Designing a minibinder against a nucleoside-diphosphate-sugar pyrophosphorylase

The target was a nucleoside-diphosphate-sugar pyrophosphorylase from Nitrososphaerota, or possibly one domain of it.

Target sequence: MEAVILAGGRGTRLRPITDYVPKPLVPVNNRPILEWQIGHLVRHDITKVVVCAGYMSEQITGFLEAADGLGADVQVSIEDEPLGTGGALRNAAKMLSGESFYVLNGDVITDMDLARLDKAETVAAIPLRTRFGVMSLDGSKVDEFREKGELSGVFMNAGVYRLSRGALDDMPERGDMERTVLPRYAKQGRLNNVRFDGALWHSIDSFKDLEECARAVAK

Starting binder sequence: SRRARILFFIYRTFKLFEKRREAEGLSSEEALEELKKLFEALARRLDPSLQKEVRKIYNYFARKLR

Modelled complex:
């Protein structure tokens, strides 16, 4: 079983660190984000991993070489220019040999049970979270008022997938799969979901996200 | 070990900082201020048990800028 980590982003909201270090190598509780992700994959017996990297890719390669004890056979798919998530997958296809594989956004730390993604063309879903207060309305009156919460019946893309080789063939040379292939598959009834209520899930974009994740995961 | 890997990562981060600042031609004072900002940002993300070693690495690079 194989996995792809989409780690090509610049991480500009983590400056000054990301002026010198790619976001996958920024630590959470003394472990780089990428190490958390590979550890999660290894716990699911996923030992062949392709890391898609663009910005500062030589630092990612150097880290992986120095960390040869991570328990996985890790290859790096280097992008010479921004390809987007779909383009990155298409570029990495030659390094994959299976009929299906897991795909992780490079900024997601999670404990999701990957075995629940048991068929291809599946996206992990979690309840939508909001930074703002949530209200339900009854005419001109507020019926319910909550500060920050999960919205019932609305789900967000958790950035964790199981995709087929056929899906790789459908990826654009450049562009995000979230704007191209995934909406198309959804319209065609080809995209499945698995819901993860209560799973640990953090998308790391800002220092606030790093702090929240650090408090939630074990040291 | 994880400790050794994170300390190597820190050392390499400062090494990359050094290469960039040489290429940009910053004054020693400007480079030291930016190195300090980088050190503080990294140190906040690390277990306190690593603070002494990380500070030693920081001091090594800071001395080279003087």
């Amino acid at each position: 079983m194989e996995a792809v980590i989409l780690a090509g982003g610049r991480g500009t909201r983590l400056r000054p660190i990301t002026d010198y270090v790619p976001k996958p190598l920024v630590p959470v509780n003394n472990r780089p984000i990428l190490e958390w992700q590979i550890g999660h994959l290894v716990r699911h017996d996923i030992t062949k991993v392709v890391v898609c990297a663009g910005y500062m890719s030589e630092q990612i390669t150097g880290f992986l070489e120095a960390a040869d004890g991570l328990g996985a056979d890790v290859q790096v798919s280097i992008e010479d220019e921004p390809l987007g998530t779909g383009g990155a997958l298409r570029n990495a296809a030659k390094m994959l040999s299976g009929e299906s594989f897991y795909v992780l956004n490079g900024d997601v730390i999670t404990d999701m049970d990957l075995a629940r993604l048991d068929k291809a063309e599946t996206v992990a879903a979690i309840p939508l979270r909001t930074r703002f207060g949530v209200m339900s309305l009854d005419g001109s009156k507020v019926d319910e008022f909550r500060e920050k919460g999960e919205l019932s019946g609305v789900f967000m893309n958790a950035g964790v997938y199981r995709l087929s080789r056929g899906a790789l063939d459908d990826m654009p040379e450049r562009g995000d799969m979230e704007r191209t292939v995934l909406p198309r598959y959804a319209k065609q009834g080809r995209l499945n979901n698995v819901r993860f209520d209560g799973a640990l899930w953090h998308s790391i974009d800002s220092f606030k996200d790093l702090e929240e994740c650090a408090r939630a995961v074990a040291k | 070990s994880r400790r050794a890997r994170i300390l190597f990562f820190i050392y390499r981060t400062f090494k990359l900082f050094e290469k960039r600042r040489e290429a940009e031609g910053l004054s020693s004072e400007e480079a030291l201020e930016e190195l300090k900002k980088l050190f503080e940002a990294l140190a906040r993300r690390l277990d306190p048990s690593l603070q002494k070693e990380v500070r030693k690495i920081y001091n090594y690079f800071a001395r080279k800028l003087r």

All structures and outcomes described here came from computational predictions, and none was measured in an experiment.

The first variant, L42F in the binder's second helix, was predicted to weaken binding. Neither it nor the starting design could be placed reliably on the target, so no contacts could explain why the larger ring fared worse. The starting design remained the incumbent.

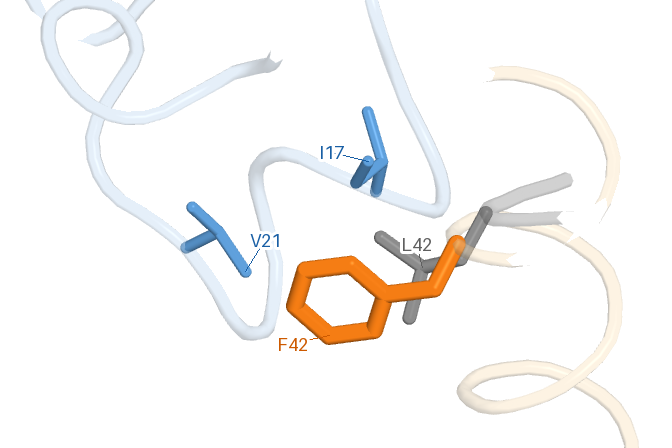
The L42F swap near target Ile17 and Val21, with the old side chain in gray, the new one in orange and target residues in blue. The close-ups each come from a single predicted structure, whose polar contacts are dashed; the discussion ignores those that don't recur across predictions.

Predicted affinity decreased with R20N, in the first helix. The swap replaced a long, positive side chain with a short, neutral one, but the binding pose stayed uncertain and the cause unknown. It was dropped.

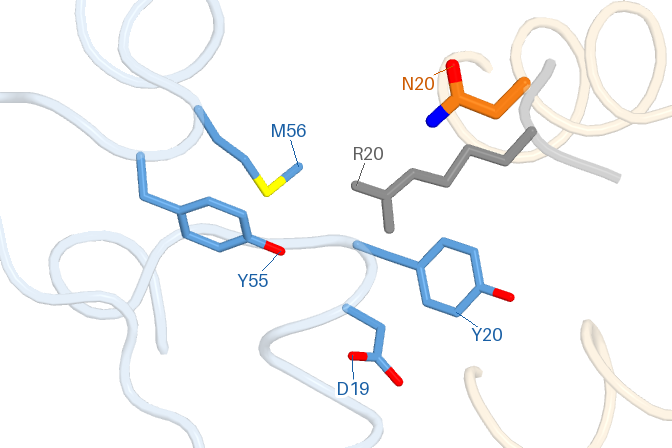
The R20N swap with target Asp19, Tyr20, Tyr55 and Met56.

E34A, in the second helix, left predicted affinity about the same. Trading an acid for helix-friendly alanine did not settle the binder's position on the target, and Glu34 stayed.

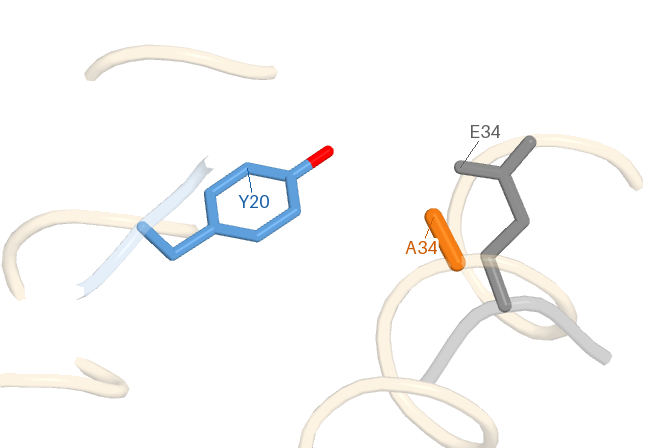
The E34A swap with target Tyr20.

With L50M, in the third helix, the design was expected to be a much stronger binder. A credible pose now emerged, although Met50 itself only grazed target Asn30, too little to explain the gain. Flexible, unbranched methionine may instead have helped the binder's helices settle into a suitable arrangement. This variant became the incumbent.

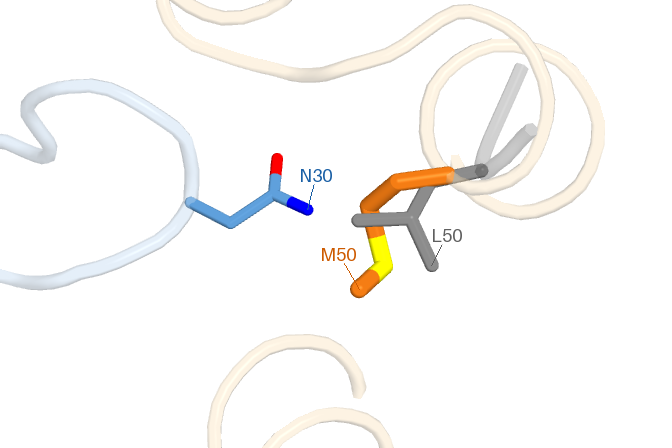
The L50M swap with target Asn30.

R45Y, in the second helix, was predicted to weaken binding greatly. Arg45 had rested against target Pro27 and Leu210, while its backbone hydrogen-bonded to the backbones of target Asn29 and Asn30. With tyrosine, the pose became uncertain again. A broad, rigid ring may have been hard to fit where the two main chains met so closely. Arg45 was kept.

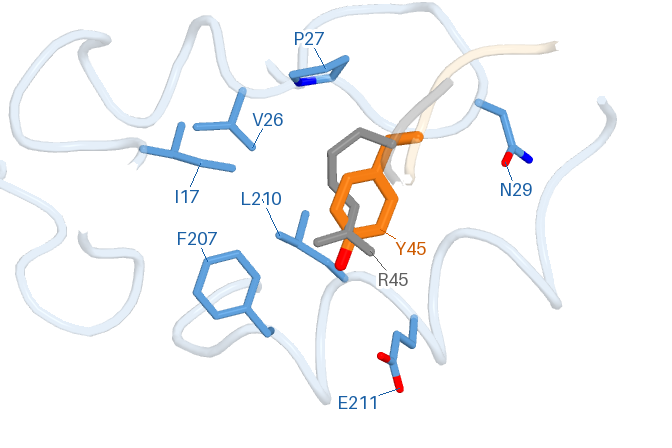
The R45Y swap with target Ile17, Val26, Pro27, Asn29, Phe207, Leu210 and Glu211.

Predicted affinity increased sharply with F9L, in the first helix. Phe9 had touched target Val21 and Leu25, whereas leucine held only Leu25 in this model, and binder Arg45 gained contact with target Ile17. The smaller side chain plausibly preserved the hydrophobic match while letting the binder sit closer. The new incumbent carried both L50M and F9L.

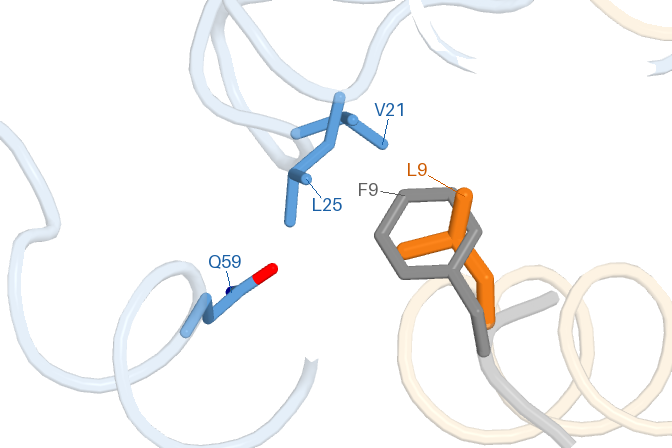
The F9L swap with target Val21, Leu25 and Gln59.

F17V, also in the first helix, gave what was expected to be a weaker binder. Both side chains lay against target Tyr20. Binder Arg20 lost its hydrogen bond to the backbone of target Asp19, while it and binder Glu34 gained bonds to Tyr20, and binder Ile6 reached target Pro27. Those additions evidently did not compensate, perhaps because valine covers less of a tyrosine ring and is less suited to a helix. Phe17 was retained.

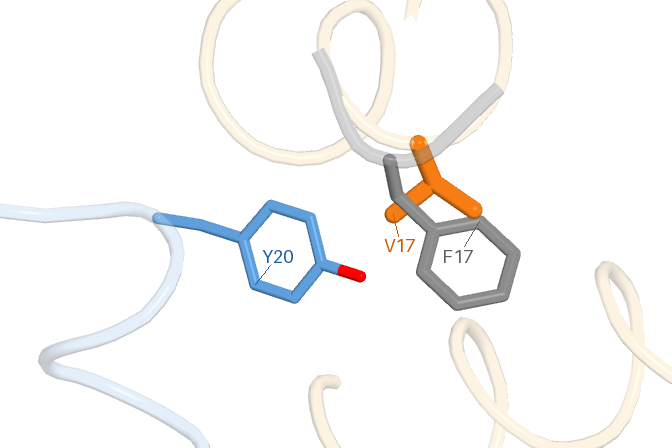
The F17V swap with target Tyr20.

Next door, L16I made little difference to predicted affinity. Leucine had leaned on target Tyr20, but isoleucine met target Gln59 instead, and binder Ile6 again picked up target Pro27. One contact seemed to substitute for another, and the incumbent stood.

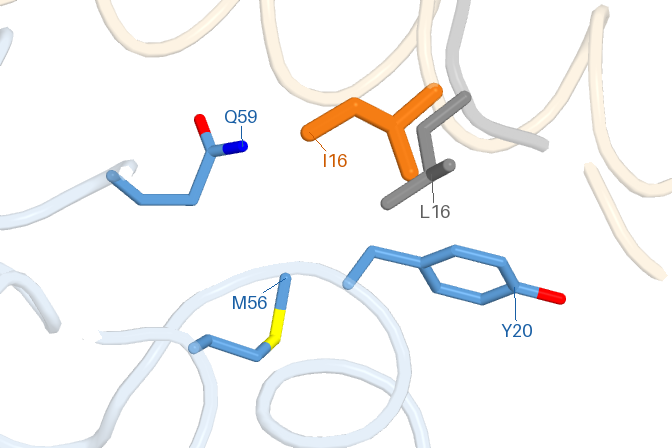
The L16I swap with target Tyr20, Met56 and Gln59.

D47L, in the loop between the second and third helices, was predicted to strengthen binding. Asp47 had touched target Asn30 and hydrogen-bonded to it through both side chain and backbone. Leucine gave up the side-chain bond, kept the backbone one, and spread across target Asn29, Asn30 and Lys219. Elsewhere, binder Ile6 traded target Pro32 for Pro27, and binder Leu46 lost Asn30.

Polar residues also offer carbon surface, as in the long stem of lysine. Covering that surface may have been worth more than an exposed hydrogen bond that had to compete with water. D47L joined the incumbent.

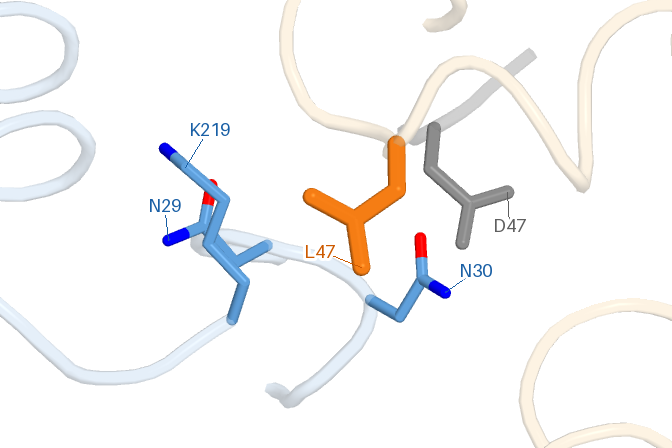
The D47L swap with target Asn29, Asn30 and Lys219.

Predicted affinity held roughly steady with R2E, at the start of the first helix. Arg2 had formed a salt bridge with target Glu35 while lying against the like-charged target Arg31. Glutamate reversed this, pairing with Arg31 and sitting near Glu35, so either charge probably met offsetting attraction and repulsion. Binder Arg5 gained target Leu70 and binder Arg45 gained target Phe207, while binder Leu38 lost target Pro16. The swap was not adopted.

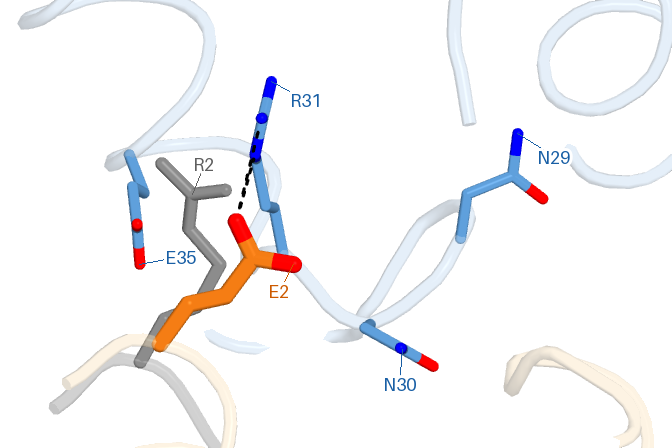
The R2E swap with target Asn29, Asn30, Arg31 and Glu35.

S49D, in the third helix, was expected to bind about as well as the incumbent. Serine had no consistent partner on the target, and aspartate merely brushed Asn30, suggesting a peripheral position. Added contacts from binder Ile6 to target Pro32 and binder Arg45 to target Phe207 brought no clear benefit, and Ser49 stayed.

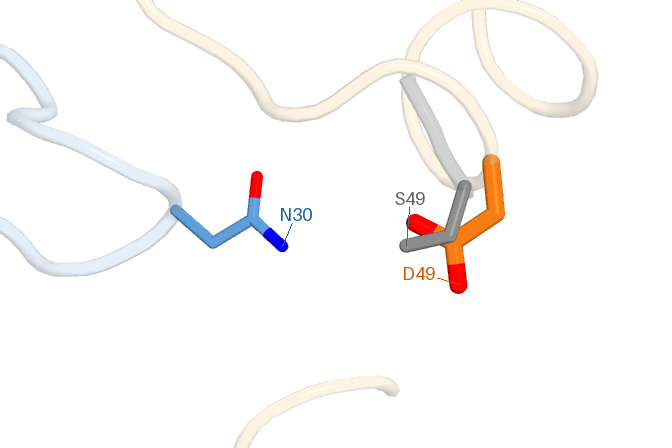
The S49D swap with target Asn30.

The loop swap L46F produced no clear change in predicted affinity. Phenylalanine kept leucine's contact with target Pro27 and added Asn30. Binder Arg12 and Arg45 gained target Gln59 and Val26, respectively, but binder Ile6 lost Pro27. The ring appeared to redistribute the packing without improving it, and Leu46 was kept.

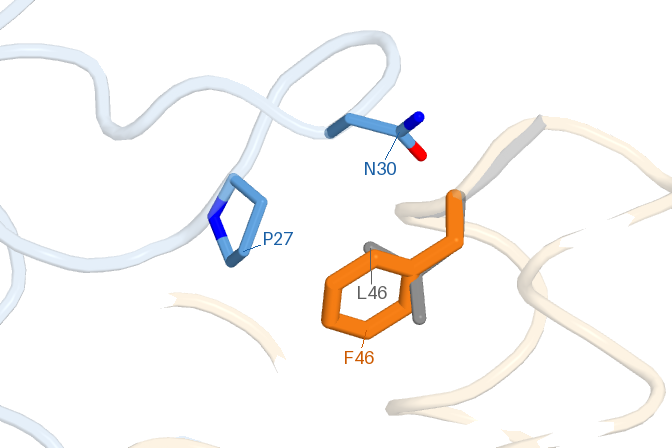
The L46F swap with target Pro27 and Asn30.

R45S was predicted to leave binding essentially unchanged. In the incumbent, Arg45 touched target Ile17, Pro27 and Leu210, formed a salt bridge with Glu211, and bonded backbone to backbone with Asn29. Serine lost Ile17 and the salt bridge but kept the rest and added a backbone bond to Asn30. Binder Arg12, Arg44 and Leu46 also picked up target Gln59, Phe207 and Asn30, respectively.

Set beside R45Y, which was tried on an earlier incumbent, this suggested that close backbone approach mattered more here than positive charge. With no gain from serine, Arg45 remained.

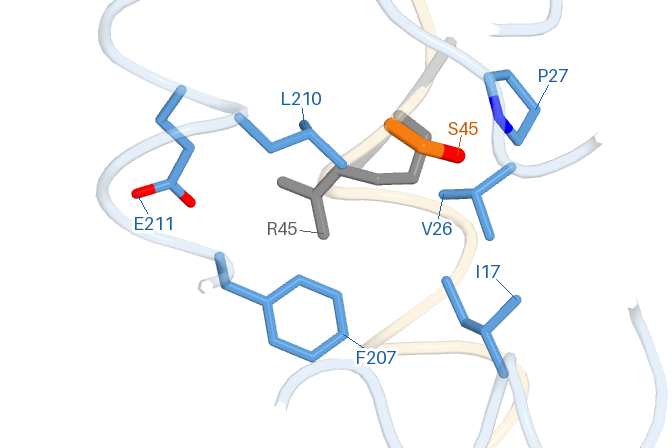
The R45S swap with target Ile17, Val26, Pro27, Phe207, Leu210 and Glu211.

With I6M, in the first helix, predicted affinity was again about level. Methionine kept isoleucine's contacts with target Pro27 and Asn30 and extended to Arg31 and Pro32, while binder Leu46 regained Asn30. The wider reach may have been offset by the cost of ordering a flexible side chain. The incumbent was unchanged.

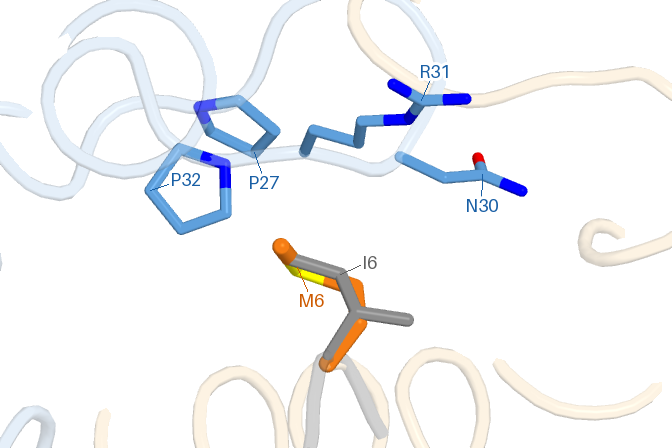
The I6M swap with target Pro27, Asn30, Arg31 and Pro32.

N59E, in the third helix, was predicted neither to strengthen nor to weaken binding appreciably. Neither residue made lasting contact with the target, so the added charge presumably had little to act on. It was not carried forward.

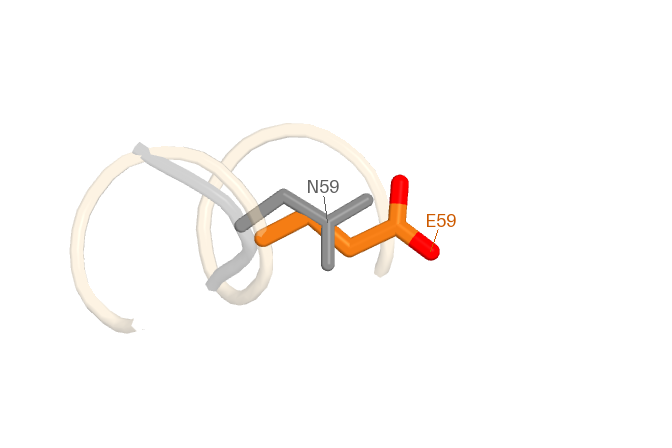
The N59E swap, with no target residue near enough to be drawn.

R5F, in the first helix, was predicted to weaken binding. Arg5 had formed a salt bridge with target Glu35 while lying along Phe63 and Ala67. Phenylalanine kept Phe63 and reached Pro32 but lost the other interactions, and binder Leu9 came away from target Leu25. New links from binder Arg12 to target Gln59 and binder Arg45 to target Val26 did not make up for this. Arginine probably suited the site by offering both a carbon stem and a charged tip, and it was retained.

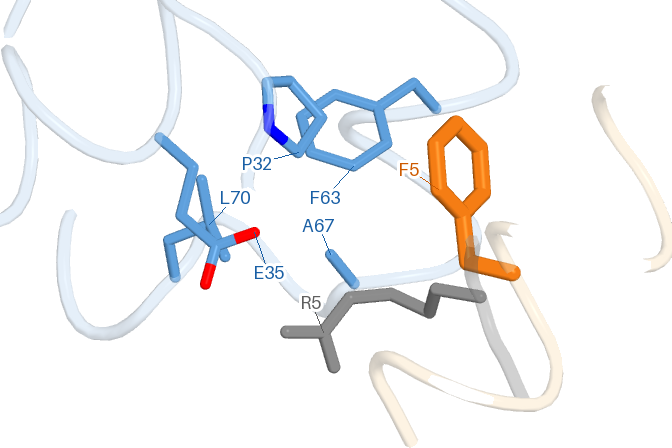
The R5F swap with target Pro32, Glu35, Phe63, Ala67 and Leu70.

The best design overall carried F9L, D47L and L50M. It was expected to be a far stronger binder than the starting design, and its interface was modelled with confidence.

Final binder sequence: SRRARILFLIYRTFKLFEKRREAEGLSSEEALEELKKLFEALARRLLPSMQKEVRKIYNYFARKLR

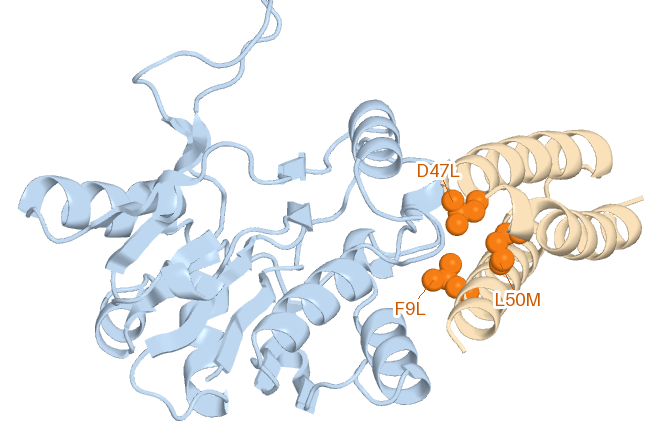
The whole final complex, with the target in pale blue, the binder in pale orange and the side chains that differ from the start as orange spheres.

The predictions favored a largely hydrophobic face against the target's stretch from Pro16 to Pro27. In the final model, binder Leu9 met target Val21 and Leu25, and binder Thr13, Leu16, Phe17 and Arg20 gathered around target Tyr20, with Arg20 also bonding to the backbone of Asp19. Binder Leu38, Ala41 and Leu42 covered target Pro16 and Ile17, and binder Ile6 and Leu46 lay on Pro27. The preferred side chains were leucine over phenylalanine at binder position 9, and phenylalanine over valine at 17.

Around target Asn29 and Asn30, the predictions favored backbone hydrogen bonds from binder positions 45 and 47, with arginine or serine at 45 and leucine at 47. They also favored arginine at 5, pairing with target Glu35, and methionine at 50, whose benefit was probably indirect. Binder positions 2, 6, 16, 34, 46, 49 and 59 tolerated the swaps tried without gaining from them. The predictions argued against the aromatic rings tried at 5 and 45 and, on the evidence of designs with uncertain poses, against phenylalanine at 42 and asparagine at 20.